# Designing a minibinder against CpmJ

The target is the CpmJ protein from Halomonas: MSKHLFFLLVYFFSTNAMAFSQLELTDGVNRIDLNRNGMEDYVIASIYDRNMSYSNNSLTFFIRLPNGELSIIPAANRDTFTWLDHRIFSGAITIRDNRLFESDNGVFLVVAKKHTENRDLFGPGPFTFEVYGIQQSSQHPGAPLYEWSLLKTFESTGQHASSEQAFLEIDAEALKRGNN

The starting binder is: MKSRSTQLLEEAFEAAAEKKIKVIVDGFYGKDSENLIKIYDEDDNLLIDISKSSIKVYDEDGELLFES

Predicted structure:
């Protein structure tokens, strides 16, 4: 077998052998198994400010409990139920966004945050990524059974104008549950 | 084993998922924020109103079916 054929086969398989993907959401209600327990949960992808030439997005999560009940999962800051994006320059640049990814290790919520302090926000800049996974909490009456738990935080290796480019850095290595 | 509130939420979510109806984030986010998410059917009838303090589910005639 020639070297050129071998390189073509390796190159072809390398470009098609990804162990993860970004989950595509439809505006409205999406059915997704967020904690891989075989039951579908609900992800509400919502749009606001429709008078603009761009959309702002939010995510709200309802998880199916083992007993069949639905429970809303608050955002990590616990002040709201909803994860919001942040766009500037009439939507040309997204400086904070939240996306769902899945891999062999589960479903993950990845937050990309552009460094903004003392920077030109139009140009490329570094991003911080926060990776969240659903974790079952210790239970007391009235406490949430599940929460978005921060699994890791890391910096982008490149500089990007907008989160769309930054999210291209996310791969299967980022989508892990702690020390596994 | 589903409670009545879960049954109503599931019915509304399934209807919204099937009809691709609009979802509007509305209200102020904060300690005193009111409505966070509103889900409407294709005829612009409010079906689900999720706020910081409550979740409300309505029928097609606008009658409140459930409030947590």
């Amino acid at each position: 077998m020639s070297k050129h054929l071998f390189f073509l086969l390796v190159y072809f398989f390398s470009t098609n052998a990804m162990a993860f993907s970004q989950l595509e959401l439809t505006d409205g209600v999406n059915r997704i198994d967020l904690n891989r327990n075989g039951m579908e949960d609900y992800v509400i992808a919502s749009i606001y400010d429709r008078n603009m030439s761009y959309s702002n997005n939010s995510l709200t999560f309802f998880i199916r409990l083992p007993n069949g009940e639905l429970s809303i999962i608050p955002a990590a800051n616990r002040d709201t139920f909803t994860w919001l994006d942040h766009r500037i320059f009439s939507g040309a640049i997204t400086i904070r966004d939240n996306r769902l990814f899945e891999s062999d290790n589960g479903v993950f919520l990845v937050v990309a945050k552009k460094h903004t302090e003392n920077r030109d926000l139009f140009g490329p800049g570094p991003f911080t990524f926060e990776v969240y996974g659903i974790q079952q909490s210790s239970q007391h009456p009235g406490a949430p059974l599940y929460e978005w738990s921060l699994l890791k935080t890391f910096e982008s290796t490149g500089q990007h104008a907008s989160s769309e480019q930054a999210f291209l850095e996310i791969d299967a290595e980022a989508l892990k549950r702690g020390n596994n | 084993m589903k409670s009545r509130s879960t049954q109503l939420l599931e019915e509304a979510f399934e209807a919204a998922a099937e009809k691709k109806i609009k979802v509007i984030v509305d209200g102020f986010y904060g300690k005193d924020s009111e409505n966070l998410i509103k889900i409407y059917d294709e005829d612009d009838n409010l079906l689900i109103d999720i706020s910081k303090s409550s979740i409300k589910v309505y029928d097609e005639d606008g009658e409140l079916l459930f409030e947590s």

All structures and binding outcomes described here are computed predictions, not measurements.

1. The binder with Phe13Lys + Val25Lys is a weaker predicted hit than the starting design, which remains the working design. Binder Phe13, on the first helix, lies against target Val29, Tyr42, Ile44, Phe62 and Leu70, while binder Val25 meets target Ser46. The variant cannot be placed reliably, plausibly because lysine brings a charge into that largely hydrophobic patch.

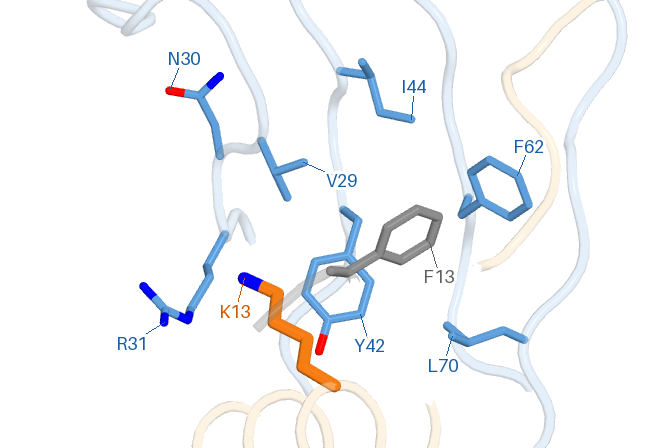
Phe13Lys near target Val29, Tyr42, Ile44 and Phe62, with the old side chain gray, the new one orange and target residues blue. Here and below, any dashes link polar atoms that lie close in one sampled model; the description keeps to bonds found in a majority of the models.

2. Glu14Asp + Val23Ala leaves predicted binding about unchanged and is not kept. The binder's shorter Asp14 retains the salt bridge to target Arg31 and the hydrogen bond to target Tyr42, so either acid seems to serve. In the binder's loop, Ala23 gives up target Gly28 and Ile44 but gains a backbone hydrogen bond to target Ile47, perhaps an even trade.

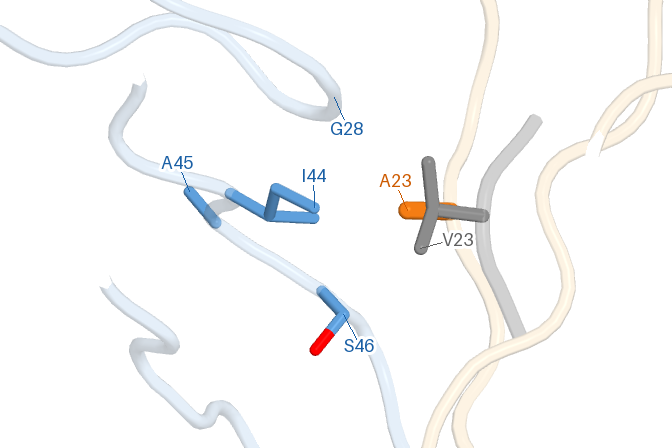
Val23Ala beside target Gly28, Ile44 and Ser46.

3. Introduced into the working design, Lys2Glu + Glu18Phe is a predicted setback. Binder Lys2 sits near the like charge of target Arg64, and binder Glu18 only grazes target Arg31. An acid at position 2 looks helpful on paper, yet no dependable binding arrangement emerges, and the old contacts do not explain why.

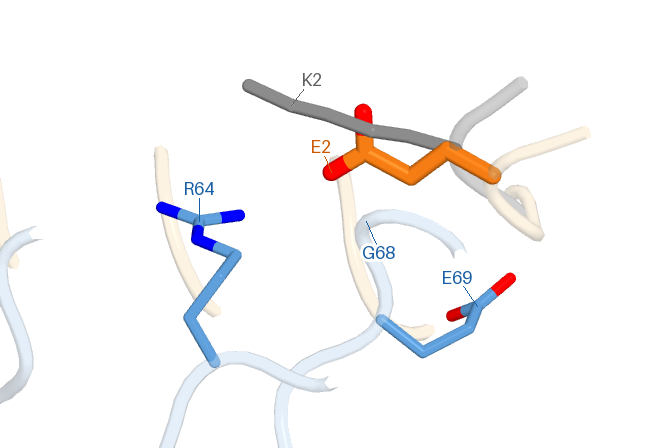
Lys2Glu near target Arg64 and Glu69.

4. Swapping in Thr6Arg + Val23Ile is expected to give a weaker binder. Binder Thr6 hydrogen-bonds to target Glu69 and the backbone of target Leu70, and binder Val23 rests against target Gly28, Ile44 and Ser46. The variant's position is uncertain. Both swaps add bulk, so crowding at either site is possible.

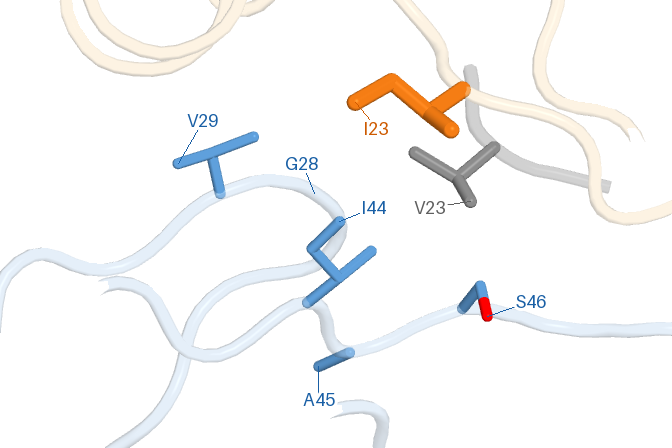
Val23Ile among target Gly28, Ile44 and Ser46.

5. With Phe13Pro + Glu14Arg, modelled binding drops. Proline removes the binder's aromatic ring from the hydrophobic patch and tends to break helices, while arginine puts a positive charge where an acid paired with target Arg31. Either could explain why no convincing complex forms.

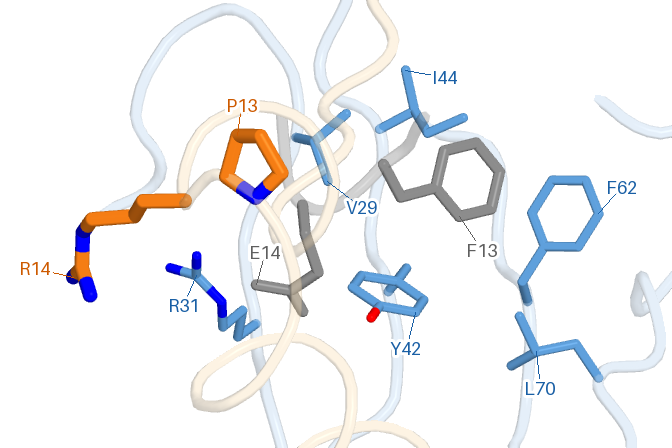
Phe13Pro + Glu14Arg facing target Arg31, Tyr42, Ile44 and Phe62.

6. The binder with Ile24Lys + Ile37Leu is a stronger predicted hit and becomes the working design. On the binder's second strand, Ile37 only brushes target Thr60 and Thr82, whereas Leu37 settles against target Thr60 and Phe62. Binder position 24 stays peripheral, but nearby Lys22 and Asp26 gain contact with target Asp27 and Tyr48, respectively. Leucine's different branching may fit better, though the swaps share the credit.

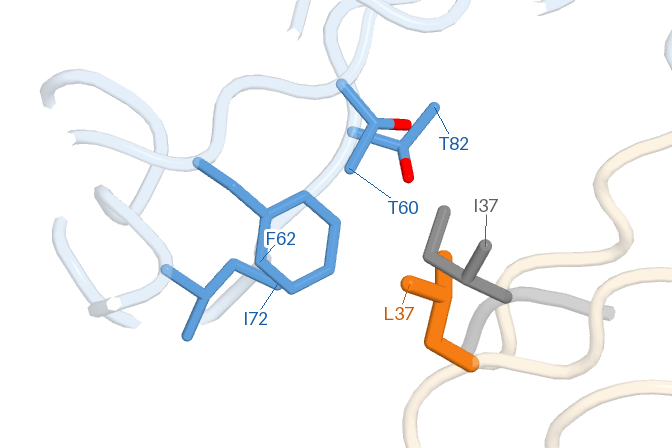
Ile37Leu beside target Thr60, Phe62 and Thr82.

7. Glu10Pro + Asp26Glu greatly weakens predicted binding, leaving no trustworthy placement. In the working design, binder Glu10 forms a salt bridge with target Arg64, and binder Asp26 engages target Tyr48 and Arg50. Proline is the likelier culprit, since it removes a charge pair and can distort the helix, but the longer acid is not tested alone.

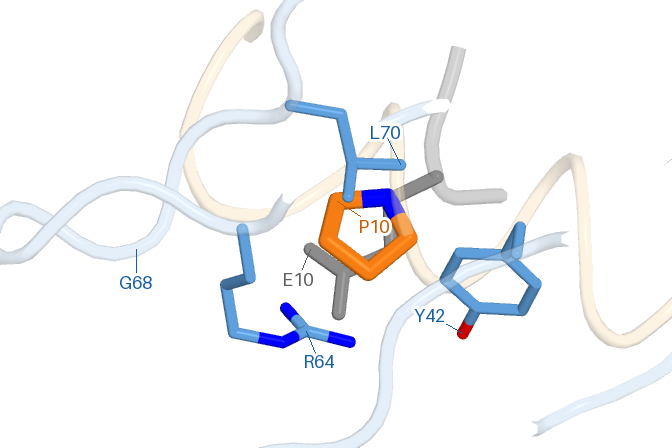
Glu10Pro near target Tyr42 and Arg64.

8. Ala16Ile + Asp26Gln is a large predicted improvement, and both swaps carry forward. The binder's helix still meets target Val29 through position 16, now with a larger hydrophobic side chain that may cover it better, and binder Glu10 gains contact with target Tyr42. Binder Gln26 loses the hydrogen bond to target Tyr48 and the salt bridge to target Arg50, so those appear dispensable. The contacts alone do not account for so large a gain.

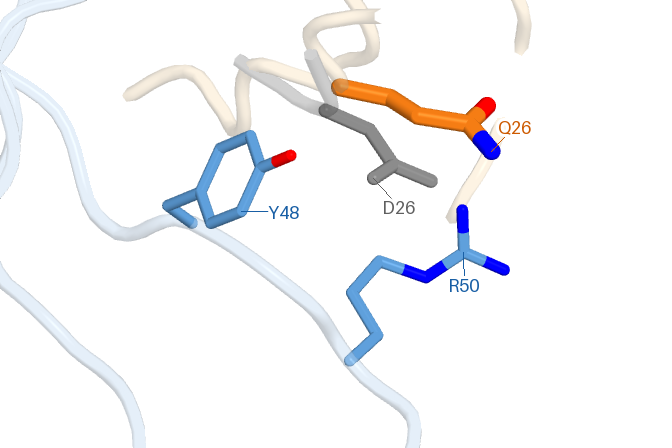
Asp26Gln beside target Tyr48 and Arg50.

9. Swapping in Gly27Thr + Phe66Lys is expected to give a stronger binder, and this becomes the working design. On the binder's first strand, Gly27 offers a backbone hydrogen bond to target Tyr48; Thr27 instead hydrogen-bonds to target Thr80 and leans on target Thr82. Threonine suits both a strand and these small polar neighbors. Binder position 66 has no lasting target contact either way, although an indirect contribution remains possible.

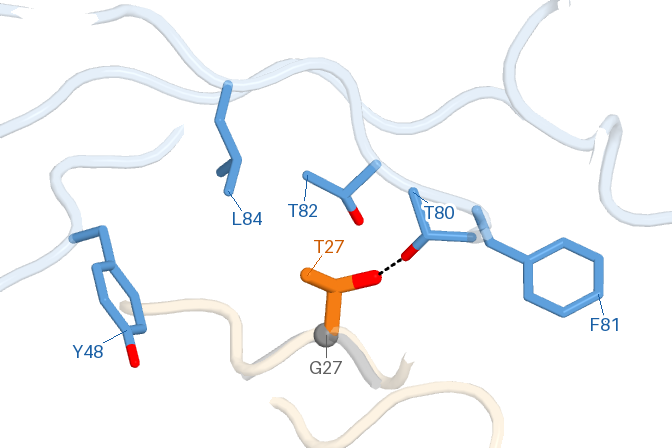
Gly27Thr among target Tyr48, Thr80 and Thr82.

10. With Lys22Pro + Gly30Pro, modelled binding holds about steady, and the working design stays. Binder Pro22 loosens contact with target Asp27. Binder Pro30, which has no backbone NH, trades glycine's hydrogen bonds to target Asp79 for contact with target Phe81, while binder Thr27 and Phe28 lose their bonds to target Thr80. New nonpolar contact may offset these losses.

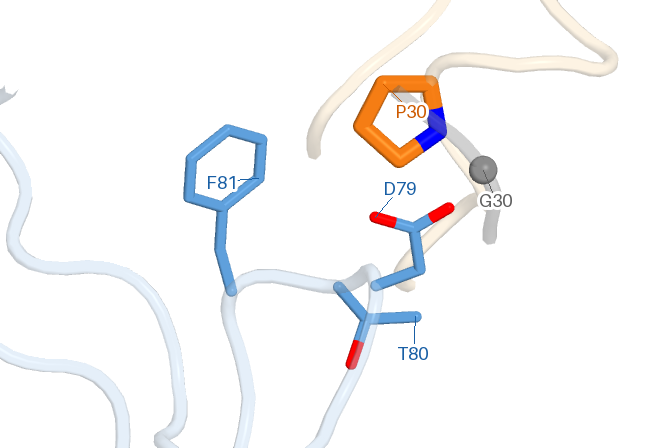
Gly30Pro beside target Asp79, Thr80 and Phe81.

11. The binder with Ser3Lys + Phe28Asn is a weaker predicted hit than the working design. Binder Ser3 hydrogen-bonds to target Glu69, but Lys3 hardly reaches it despite the opposite charge, and binder Thr6 loses its bond there too. Binder Asn28 lacks the backbone bond that Phe28 makes to target Thr80, and Thr27 also lets go of that residue. Loosening two sites together probably explains the decline.

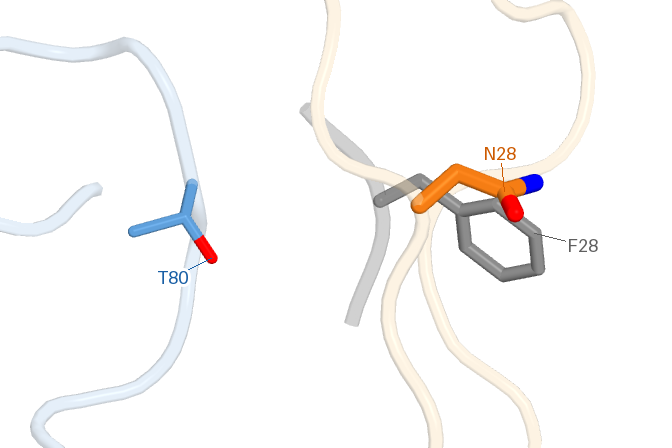
Phe28Asn next to target Thr80.

12. Gly30Pro + Ser68Ala leaves predicted binding essentially unchanged and is not adopted. Binder Pro30 again exchanges hydrogen bonds to target Asp79 for contact with target Phe81, while binder position 68 stays clear of the target. Two similar results with different partner swaps suggest that this loop tolerates proline.

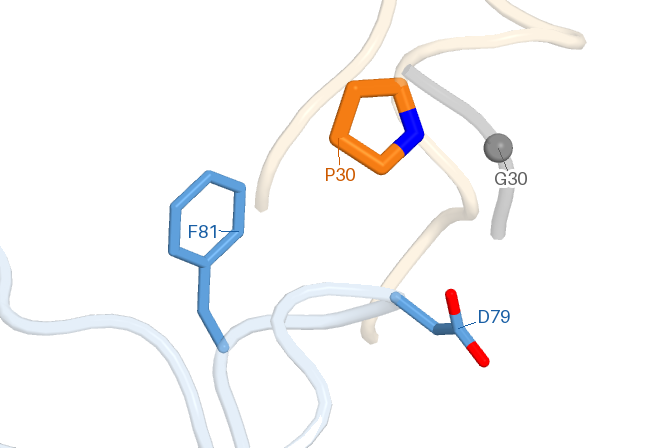
Gly30Pro near target Asp79 and Phe81.

13. Phe13Tyr + Thr27Leu is a major predicted setback. Binder Tyr13 touches the same target residues as phenylalanine, but its hydroxyl may be costly to bury. Binder Leu27 reaches target Thr82 and Leu84 but cannot hydrogen-bond to target Thr80. Because that bond also disappears at little cost in designs 10 and 12, its loss alone is an unlikely explanation.

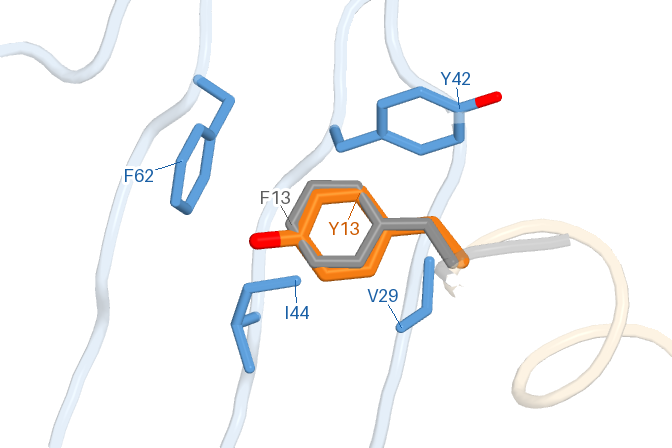
Phe13Tyr against target Val29, Tyr42, Ile44 and Phe62.

14. Swapping in Ile16Tyr + Ala17Phe is expected to give a far weaker binder. Both binder positions previously rest on target Val29; now Tyr16 makes no stable contact and Phe17 only skims it. Binder Phe28 and Gly30 also lose backbone bonds to target Thr80 and Asp79, suggesting that the two rings are too bulky and shift the binder.

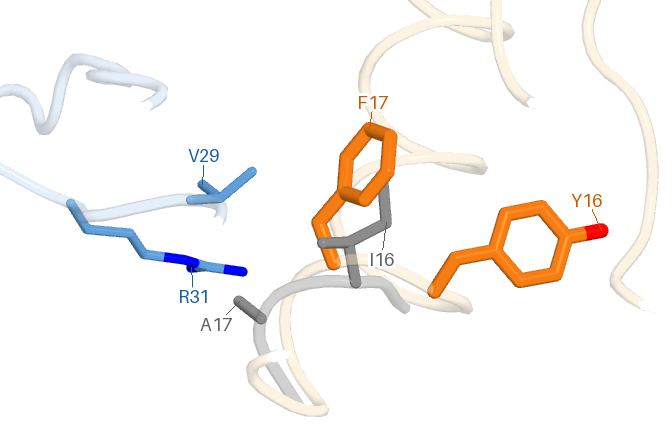
Ile16Tyr + Ala17Phe near target Val29 and Arg31.

15. With Glu10Phe + Phe13Thr, modelled binding drops sharply, and the complex has no reliable arrangement. Binder Phe10 cannot form the salt bridge to target Arg64, and binder Thr13 is probably too small and polar to cover the hydrophobic patch. A ring one helical turn away does not appear to compensate.

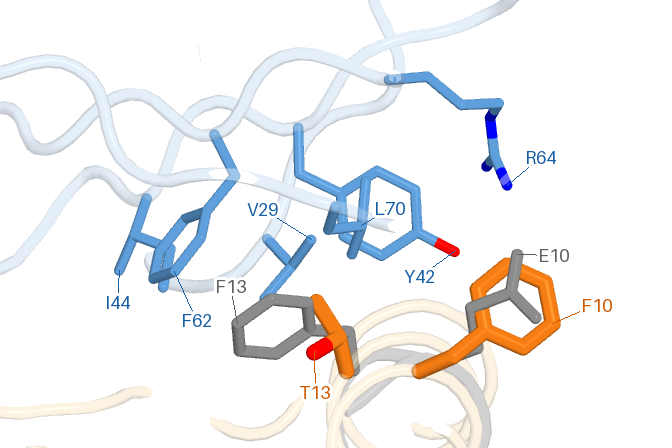
Glu10Phe + Phe13Thr facing target Tyr42, Ile44, Phe62 and Arg64.

16. The binder with Lys24Arg + Leu37Pro is a weaker predicted hit than the working design. Binder position 24 remains marginal. Binder Pro37 leaves target Thr60 and Phe62 for Ile72 and Phe81, and binder Val25 loses target Ser46. Proline may disturb the strand as well as giving up leucine's fit.

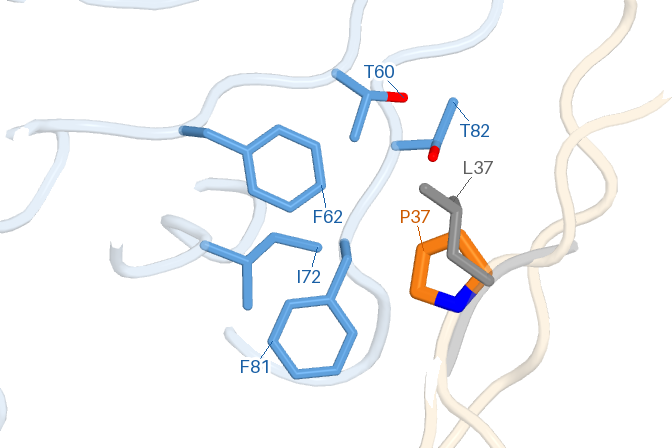
Leu37Pro among target Thr60, Phe62, Ile72 and Phe81.

Design 9 is the best overall. It carries Ala16Ile + Ile24Lys + Asp26Gln + Gly27Thr + Ile37Leu + Phe66Lys and is predicted to bind far better than the start, with a confidently modelled interface.

The final sequence is: MKSRSTQLLEEAFEAIAEKKIKVKVQTFYGKDSENLLKIYDEDDNLLIDISKSSIKVYDEDGELLKES

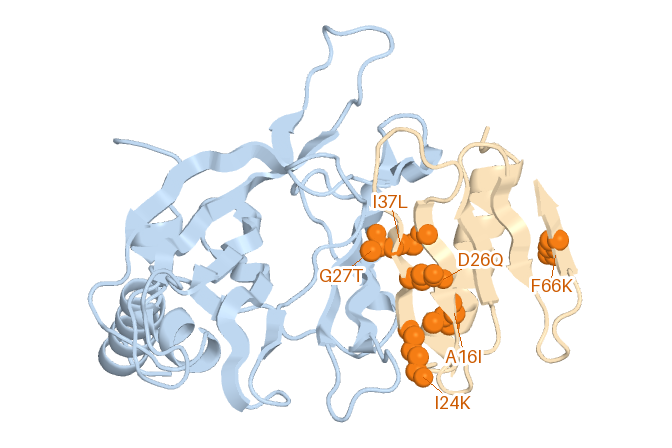
The final complex, with the target pale blue, the binder pale orange and side chains that differ from the start as orange spheres.

The predictions favor hydrophobic cover for target Val29, Tyr42, Ile44 and Phe62. On the binder, that means phenylalanine at 13, isoleucine at 16, a small residue at 17, and leucine at 37 alongside Ile50. Every design that replaces Phe13 fares worse, although each also carries a second swap.

Around this patch, the predictions favor acids at binder positions 10 and 14 for target Arg64 and Arg31, and small hydroxyl side chains at 3 and 6 for target Glu69. Threonine at binder position 27 suits target Thr80 and Thr82, and position 26 needs no charge. They argue against proline in the binder's first helix or at 37, paired aromatic rings at 16 and 17, and charged or polar residues at 13. Since all swaps come in pairs, these single-position preferences remain inferences.